Substitutions in a nanobody directed against a DUF2087 domain-containing protein

The target, from Eubacteriales, possibly a single domain of the full protein: MDLKMELKNYLDNMGRLKIYPSKKKYKLLALMFLATKFEKGVIYTEKEVNEIIDNVHTFNDRCLIRRELFNNRFLGRTNDCSKYWLEETQPILRDFKIG

The starting nanobody (VHH): EVQLLESGGGLVQAGDSLRLSCAASGRISDNELFGWFRQAPGKEREFVAAILWSGNFTYYADSVKGRFTISRDNAKNTVYLQMNSLKPEDTAIYYCAARDIAHPYRVDDPNLYEYWGQGTQVTVSS

Backbone model:
Amino acid sequence: MDLKMELKNYLDNMGRLKIYPSKKKYKLLALMFLATKFEKGVIYTEKEVNEIIDNVHTFNDRCLIRRELFNNRFLGRTNDCSKYWLEETQPILRDFKIG
Amino acid sequence: EVQLLESGGGLVQAGDSLRLSCAASGRISDNELFGWFRQAPGKEREFVAAILWSGNFTYYADSVKGRFTISRDNAKNTVYLQMNSLKPEDTAIYYCAARDIAHPYRVDDPNLYEYWGQGTQVTVSS
């Protein structure tokens, strides 16, 4: 699956997310694309997660994106939100029963 | 200021299971990362698995994924490596390592770990 092609109407010329999609399918595809900006086997601070997110979207809402990545199980975190990581098993569209 | 002592190594047959323990003494930070590494004769020390002391983070080398499980018991200040379906290729000295994380951290790089145990020998015969 070519995430950039599926998201072409949601990305700017630099490949950054210019709007957070409202439809569930495209919302999940956007999160899948954003998750590719993180590396497995790396532990990040919240500040570092925010810096990565800031560099890949244009609508100035890092808190929304970070929360959506965590809630949809792309990222894990400690209870105090001091550390984040890319979950080993990444969600796919099938996991969300999109029709 | 963390001291690490591995135990549980030994001689086993291919296909057997073995459980290694890493007892930590001293104060363990909630930000502490523990890793298991191994070194076979004539080879470089290689990453096996890592676990964060607080939270649900674990990470495995591809060569052991599905066979080995890293876990922790915070009450006993101990990290475990459950090794199932052992192969002769798993023969090595196994080391426990730790580091308090302050920055983005590549968990499979042995040079970034601050504290090391003395190692425990695991030998798997065919």

The site consists mainly of the target's loop from E39 to T45, with helical E48, strand residue W85 and nearby loop residues such as K83 and E88. The binder's CDR3 forms backbone hydrogen bonds with target G41 and I43, while CDR2 rests against K40, G41, I43 and W85. Salt bridges join binder R106 to target E39 and binder K65 to target E88.

All structures here are computed, as is every judgement that a substitution strengthens, weakens or maintains binding. Each design is built on, and compared with, the best so far, called the working design. Substitutions always belong to the binder, which is numbered sequentially rather than by an antibody scheme.

1. N31Q lengthens a CDR1 amide that only grazes target S82 and K83. The score is essentially unchanged, and the starting sequence remains the working design. Glutamine still brushes K83, so the extra reach appears to find nothing useful.

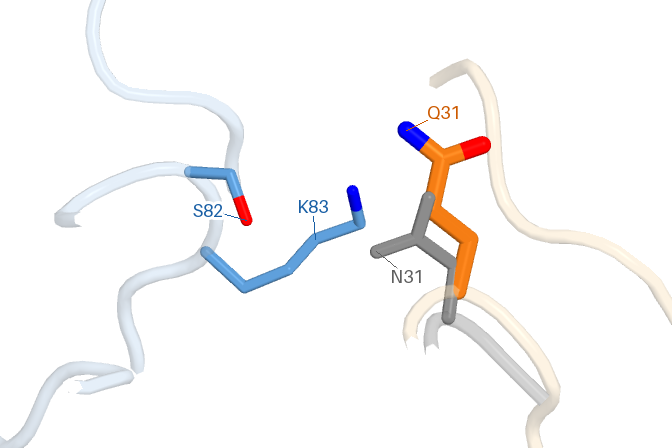
N31Q beside target S82 and K83, with the old side chain in gray, the new one in orange and target residues in blue. Only one of the repeated predictions is pictured each time, with dashes for its possible hydrogen bonds; some don't hold up in repeat predictions, and the text doesn't count them.

2. L33A shortens a CDR1 leucine in marginal contact with target I43. The design is inferior by the score and is set aside. No reliable pose emerges. Leucine may contribute more than its light contact suggests, perhaps by supporting the neighbouring binder loops.

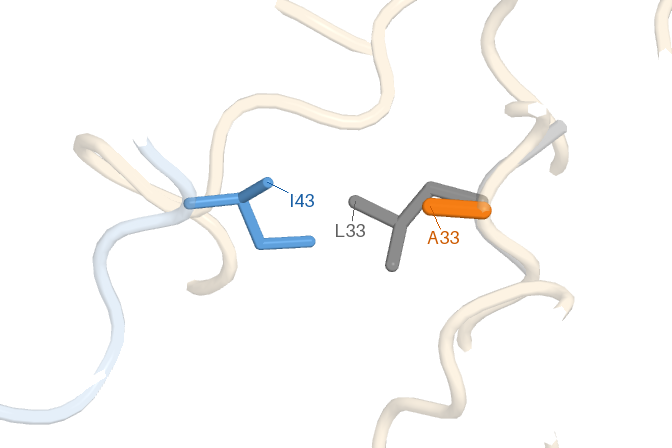
L33A near target I43, with the variant laid onto the earlier design's pose.

3. P104K replaces a CDR3 proline that lies against target E48. The modelled interface improves, and K104 enters the working design. Lysine packs against target V42 and Y44, and its backbone hydrogen-bonds to E48. A likely reason is that proline lacks the backbone NH needed to donate such a bond, while lysine also supplies a long aliphatic stem for packing.

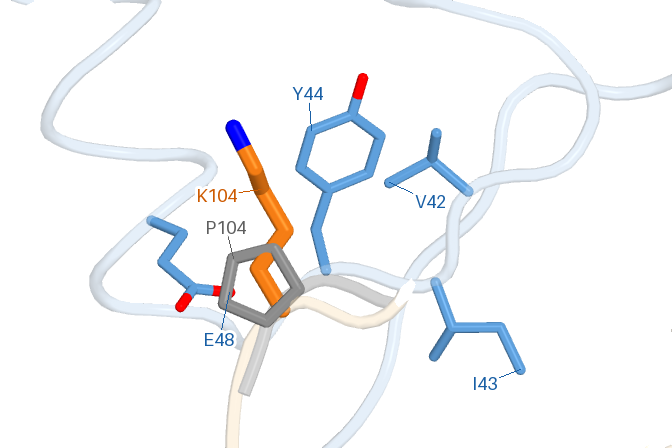
P104K with target V42, I43, Y44 and E48.

4. G55I places a β-branched side chain in CDR2, where glycine scarcely meets target W85. The modelled interface deteriorates sharply, so glycine stays. The complex cannot be placed with confidence. Isoleucine may crowd the target or resist a loop conformation that glycine adopts easily.

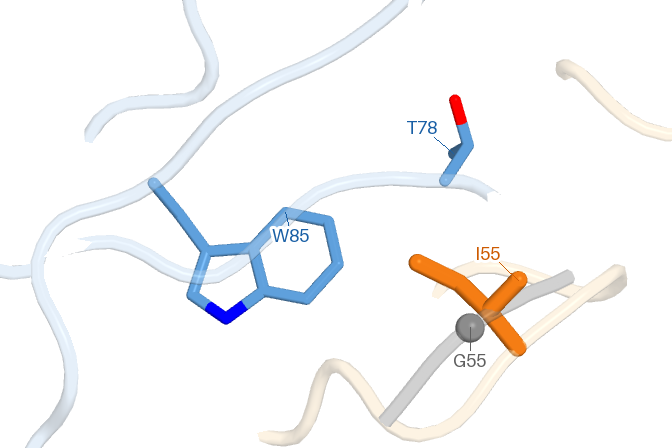
G55I near target T78 and W85.

5. G55M puts a flexible, unbranched side chain at the same position on the fringe of target W85. By the score it is inferior, and it is dropped. The pose is again uncertain. The smaller penalty relative to isoleucine suggests that flexibility eases the cost of a side chain without removing it.

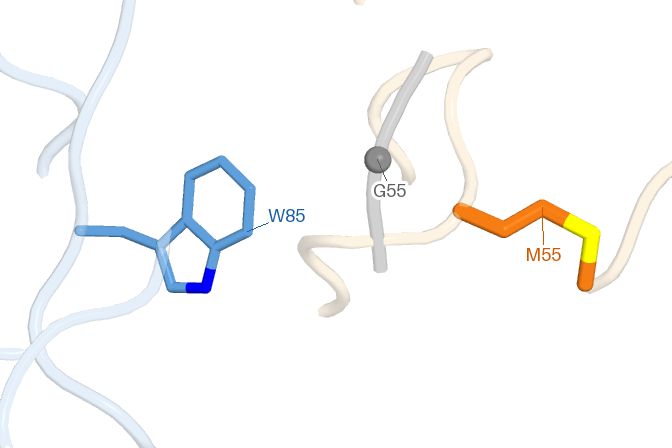
G55M near target W85, with the variant superimposed on the earlier design's pose.

6. V107E introduces a charge at a CDR3 valine that packs against target G41 and I43 and shares a backbone hydrogen bond with G41. The design is far inferior by the score, and valine is retained. No dependable binding mode is found. A carboxylate would probably lose hydration against this nonpolar patch with nothing to compensate it.

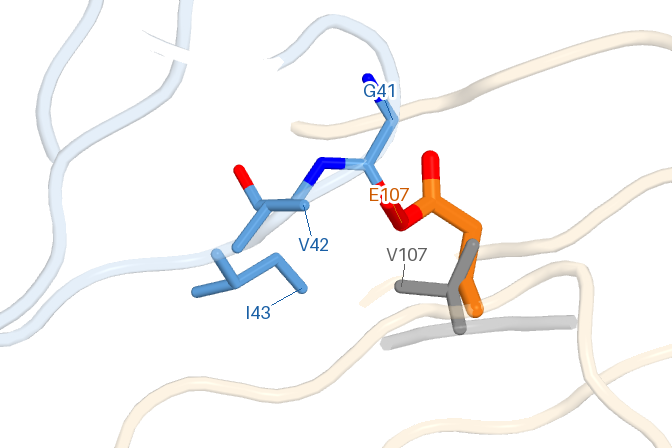
V107E with target G41, V42 and I43.

7. I101V trims a methyl group from a CDR3 residue resting on target I43 and K83. The result is superior by the score, and the working design becomes I101V/P104K. Valine keeps both contacts and adds a hydrogen bond from its backbone to K83. The shorter side chain may let the main chain settle closer to the target.

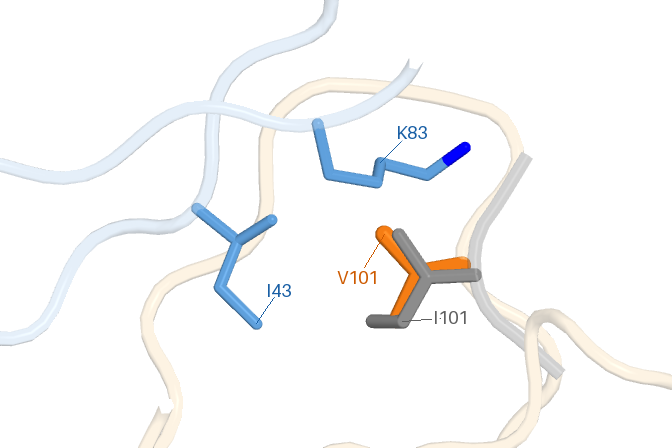
I101V with target I43 and K83.

8. Y59W enlarges the CDR2 aromatic residue that covers target K40 and G41. A large deterioration of the modelled interface follows, and tyrosine is kept. The model offers no trustworthy pose. Tyrosine can lie close to a glycine-containing stretch of backbone, and the broader indole may not fit the same space.

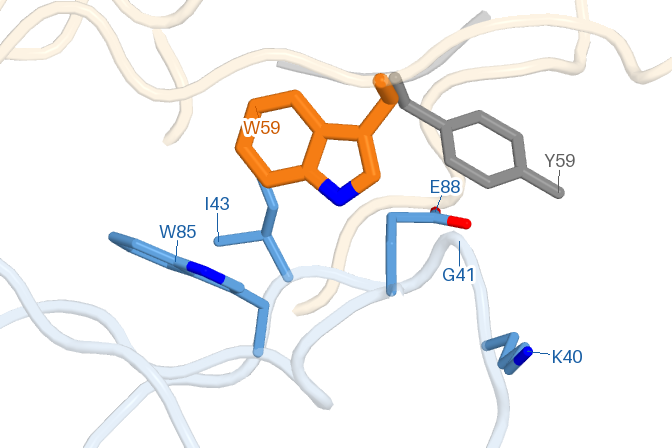
Y59W with target K40, G41, I43, W85 and E88.

9. K104P restores the original proline, now alongside V101, in place of the lysine that contacts target V42 and Y44 and bonds through its backbone to E48. The score marks this design as much inferior, so K104 stays. Although the starting nanobody accommodates proline, this variant has no convincing pose. The loss is consistent with a role for the backbone NH, and V101 may make the loop more dependent on it.

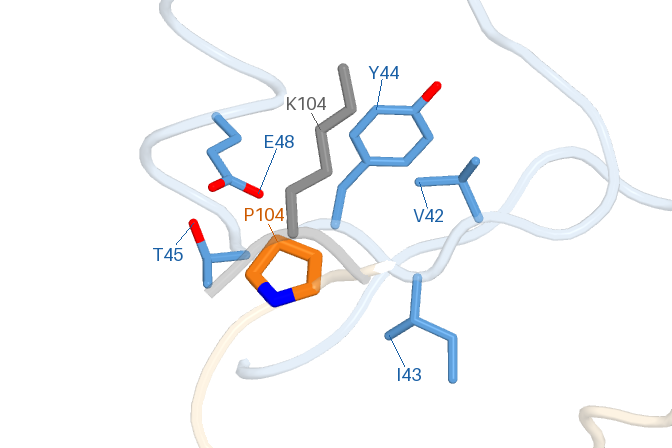
K104P with target V42, I43, Y44, T45 and E48.

10. G55H brings an imidazole ring to the CDR2 glycine, which now lightly touches target T78. The modelled interface deteriorates, and the substitution is discarded. Histidine does pack against target T78, N79 and W85, and binder L52 gains contact with W85. However, a hydrogen bond that binder N31 makes to target K83 in the working design disappears. Accommodating the ring may shift the binder at a cost greater than the added packing repays.

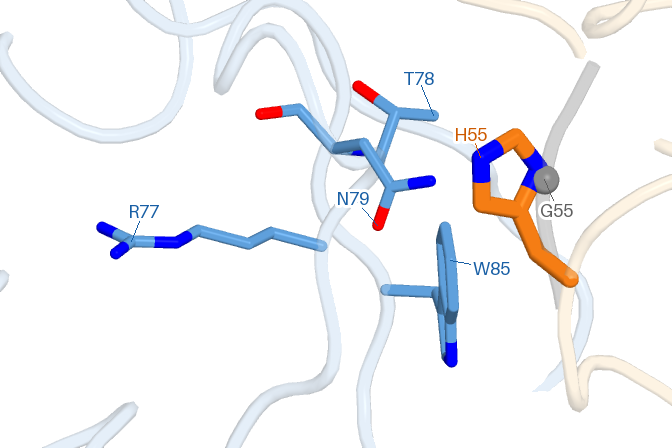
G55H with target R77, T78, N79 and W85.

11. K104F sets an aromatic ring in place of the lysine lying on target V42 and Y44, with its backbone bonded to E48. This design is inferior by the score and is not carried forward. Phenylalanine preserves all these contacts, but binder N31 loses its hydrogen bond to target K83. A backbone NH and packing thus seem insufficient to match lysine, whose flexibility or positive charge near E48 may help, although no salt bridge is modelled.

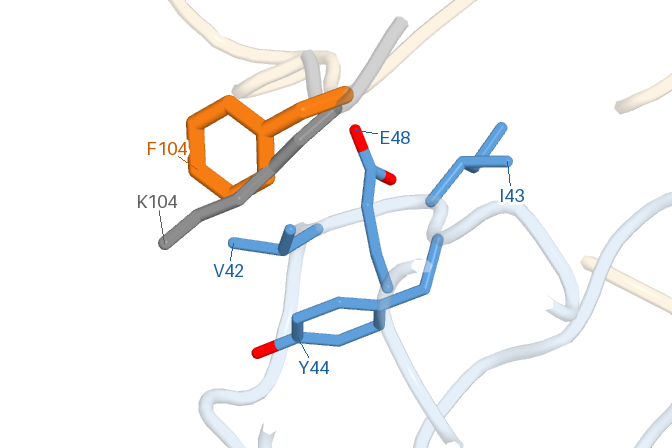
K104F with target V42, I43, Y44 and E48.

12. Y105L exchanges an aromatic for an aliphatic side chain at the CDR3 residue whose backbone pairs with that of target I43. The modelled interface improves greatly, making I101V/P104K/Y105L the working design. Leucine keeps the same hydrogen bond and adds no contact, so the contacts do not explain the gain. It may better suit the conformation of CDR3 itself.

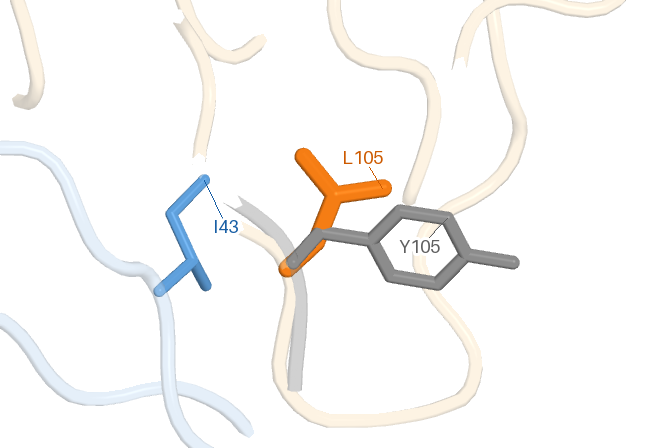
Y105L beside target I43.

13. L105F returns a ring, without the tyrosine hydroxyl, to this backbone partner of target I43. The design proves inferior by the score, and leucine remains. The hydrogen bond survives, but binder L52 no longer packs against I43. This suggests that the ring, and not just the hydroxyl, is disfavoured.

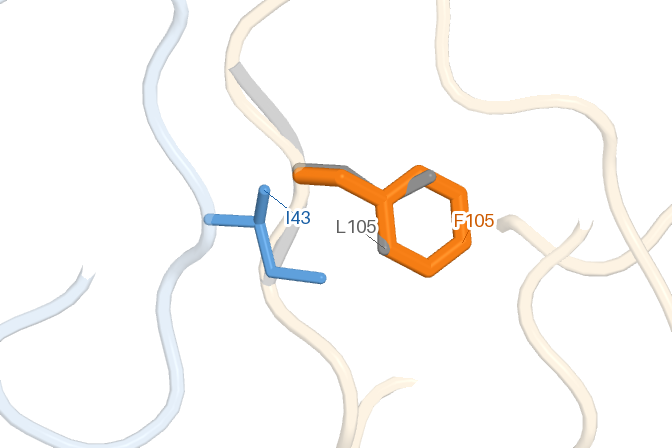
L105F beside target I43.

14. L105W installs a larger ring system at the same residue, whose backbone bonds to target I43. Here the modelled interface deteriorates markedly, and the working design is unchanged. The backbone pairing persists, while the hydrogen bond from binder N31 to target K83 is lost. With all three aromatics trailing leucine, bulk at this position plausibly disturbs the seating of the other loops.

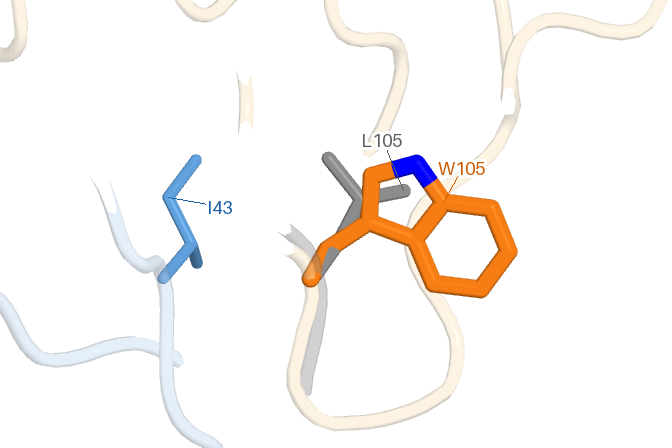
L105W beside target I43.

15. F57N puts a small amide in place of the CDR2 ring that spans target I43 and W85. By the score the design is greatly inferior, and phenylalanine is retained. Its placement on the target is unresolved. Asparagine presumably cannot cover these hydrophobic side chains as the phenyl ring does.

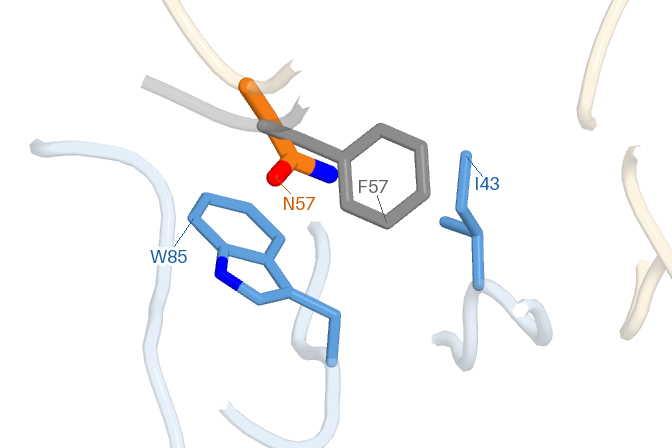
F57N with target I43 and W85.

16. V107M offers a longer nonpolar side chain where valine packs on target G41 and I43 and pairs with the G41 backbone. The modelled interface deteriorates, so valine stays. Methionine maintains the local contacts, but binder L52 loses its packing on I43. Taken with the heavier penalty for glutamate, this suggests that the position needs both nonpolar character and a compact shape.

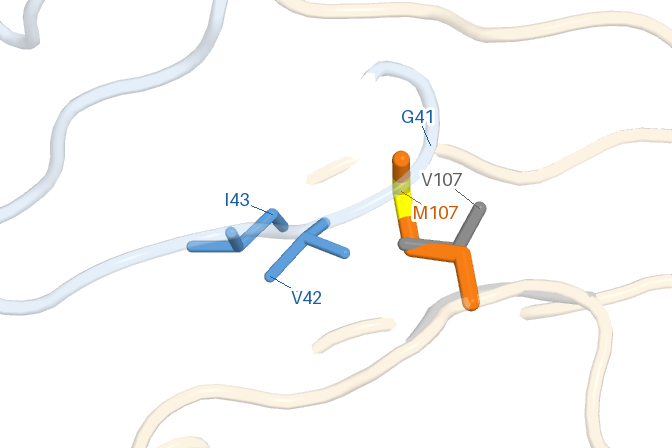
V107M with target G41, V42 and I43.

The best design overall carries I101V/P104K/Y105L. It is far superior to the starting nanobody by the score, although its predicted interface is only moderately confident and actual binding is unknown.

Its sequence is: EVQLLESGGGLVQAGDSLRLSCAASGRISDNELFGWFRQAPGKEREFVAAILWSGNFTYYADSVKGRFTISRDNAKNTVYLQMNSLKPEDTAIYYCAARDVAHKLRVDDPNLYEYWGQGTQVTVSS

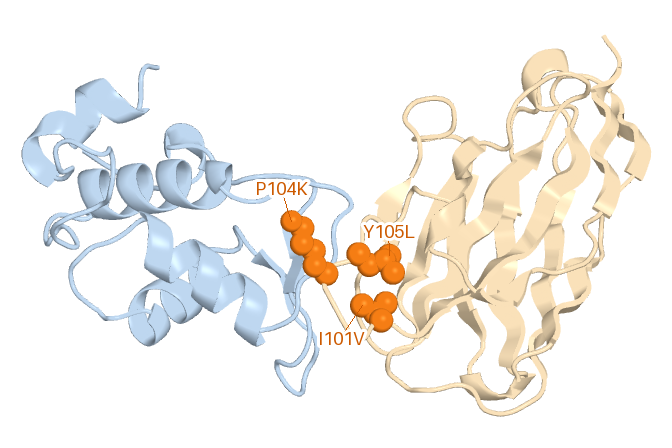
The final complex, with the target in pale blue, the binder in pale orange and the side chains that differ from the start as orange spheres.

The predictions favour a binder that follows the target's exposed backbone and surrounds I43 with nonpolar side chains. Binder L105 and V107 pair with the main chain of target I43 and G41, while L33, L52, F57, V101 and V107 pack around I43. In CDR3, the preferred residues among those tried are compact and aliphatic: valine at 101 and 107, and leucine at 105. Position 104 does best with lysine, which packs on target V42 and Y44 and leaves its backbone free to bond to E48.

Elsewhere, the models favour leucine at 33, glycine at 55, phenylalanine at 57 over target I43 and W85, and tyrosine at 59 over target K40 and G41. The hydrogen bond from binder N31 to target K83 is missing in several inferior designs and seems worth preserving. The salt bridges from binder R106 and K65 to target E39 and E88 are present in the final model, but no substitution tests them.

The predictions disfavour proline or phenylalanine at 104, aromatics at 105, an acidic or longer residue at 107, added bulk at 55 or 59, and small replacements at 33 or 57. On this surface, a larger side chain can keep or extend its own contacts and still lower predicted binding, apparently by unsettling contacts elsewhere.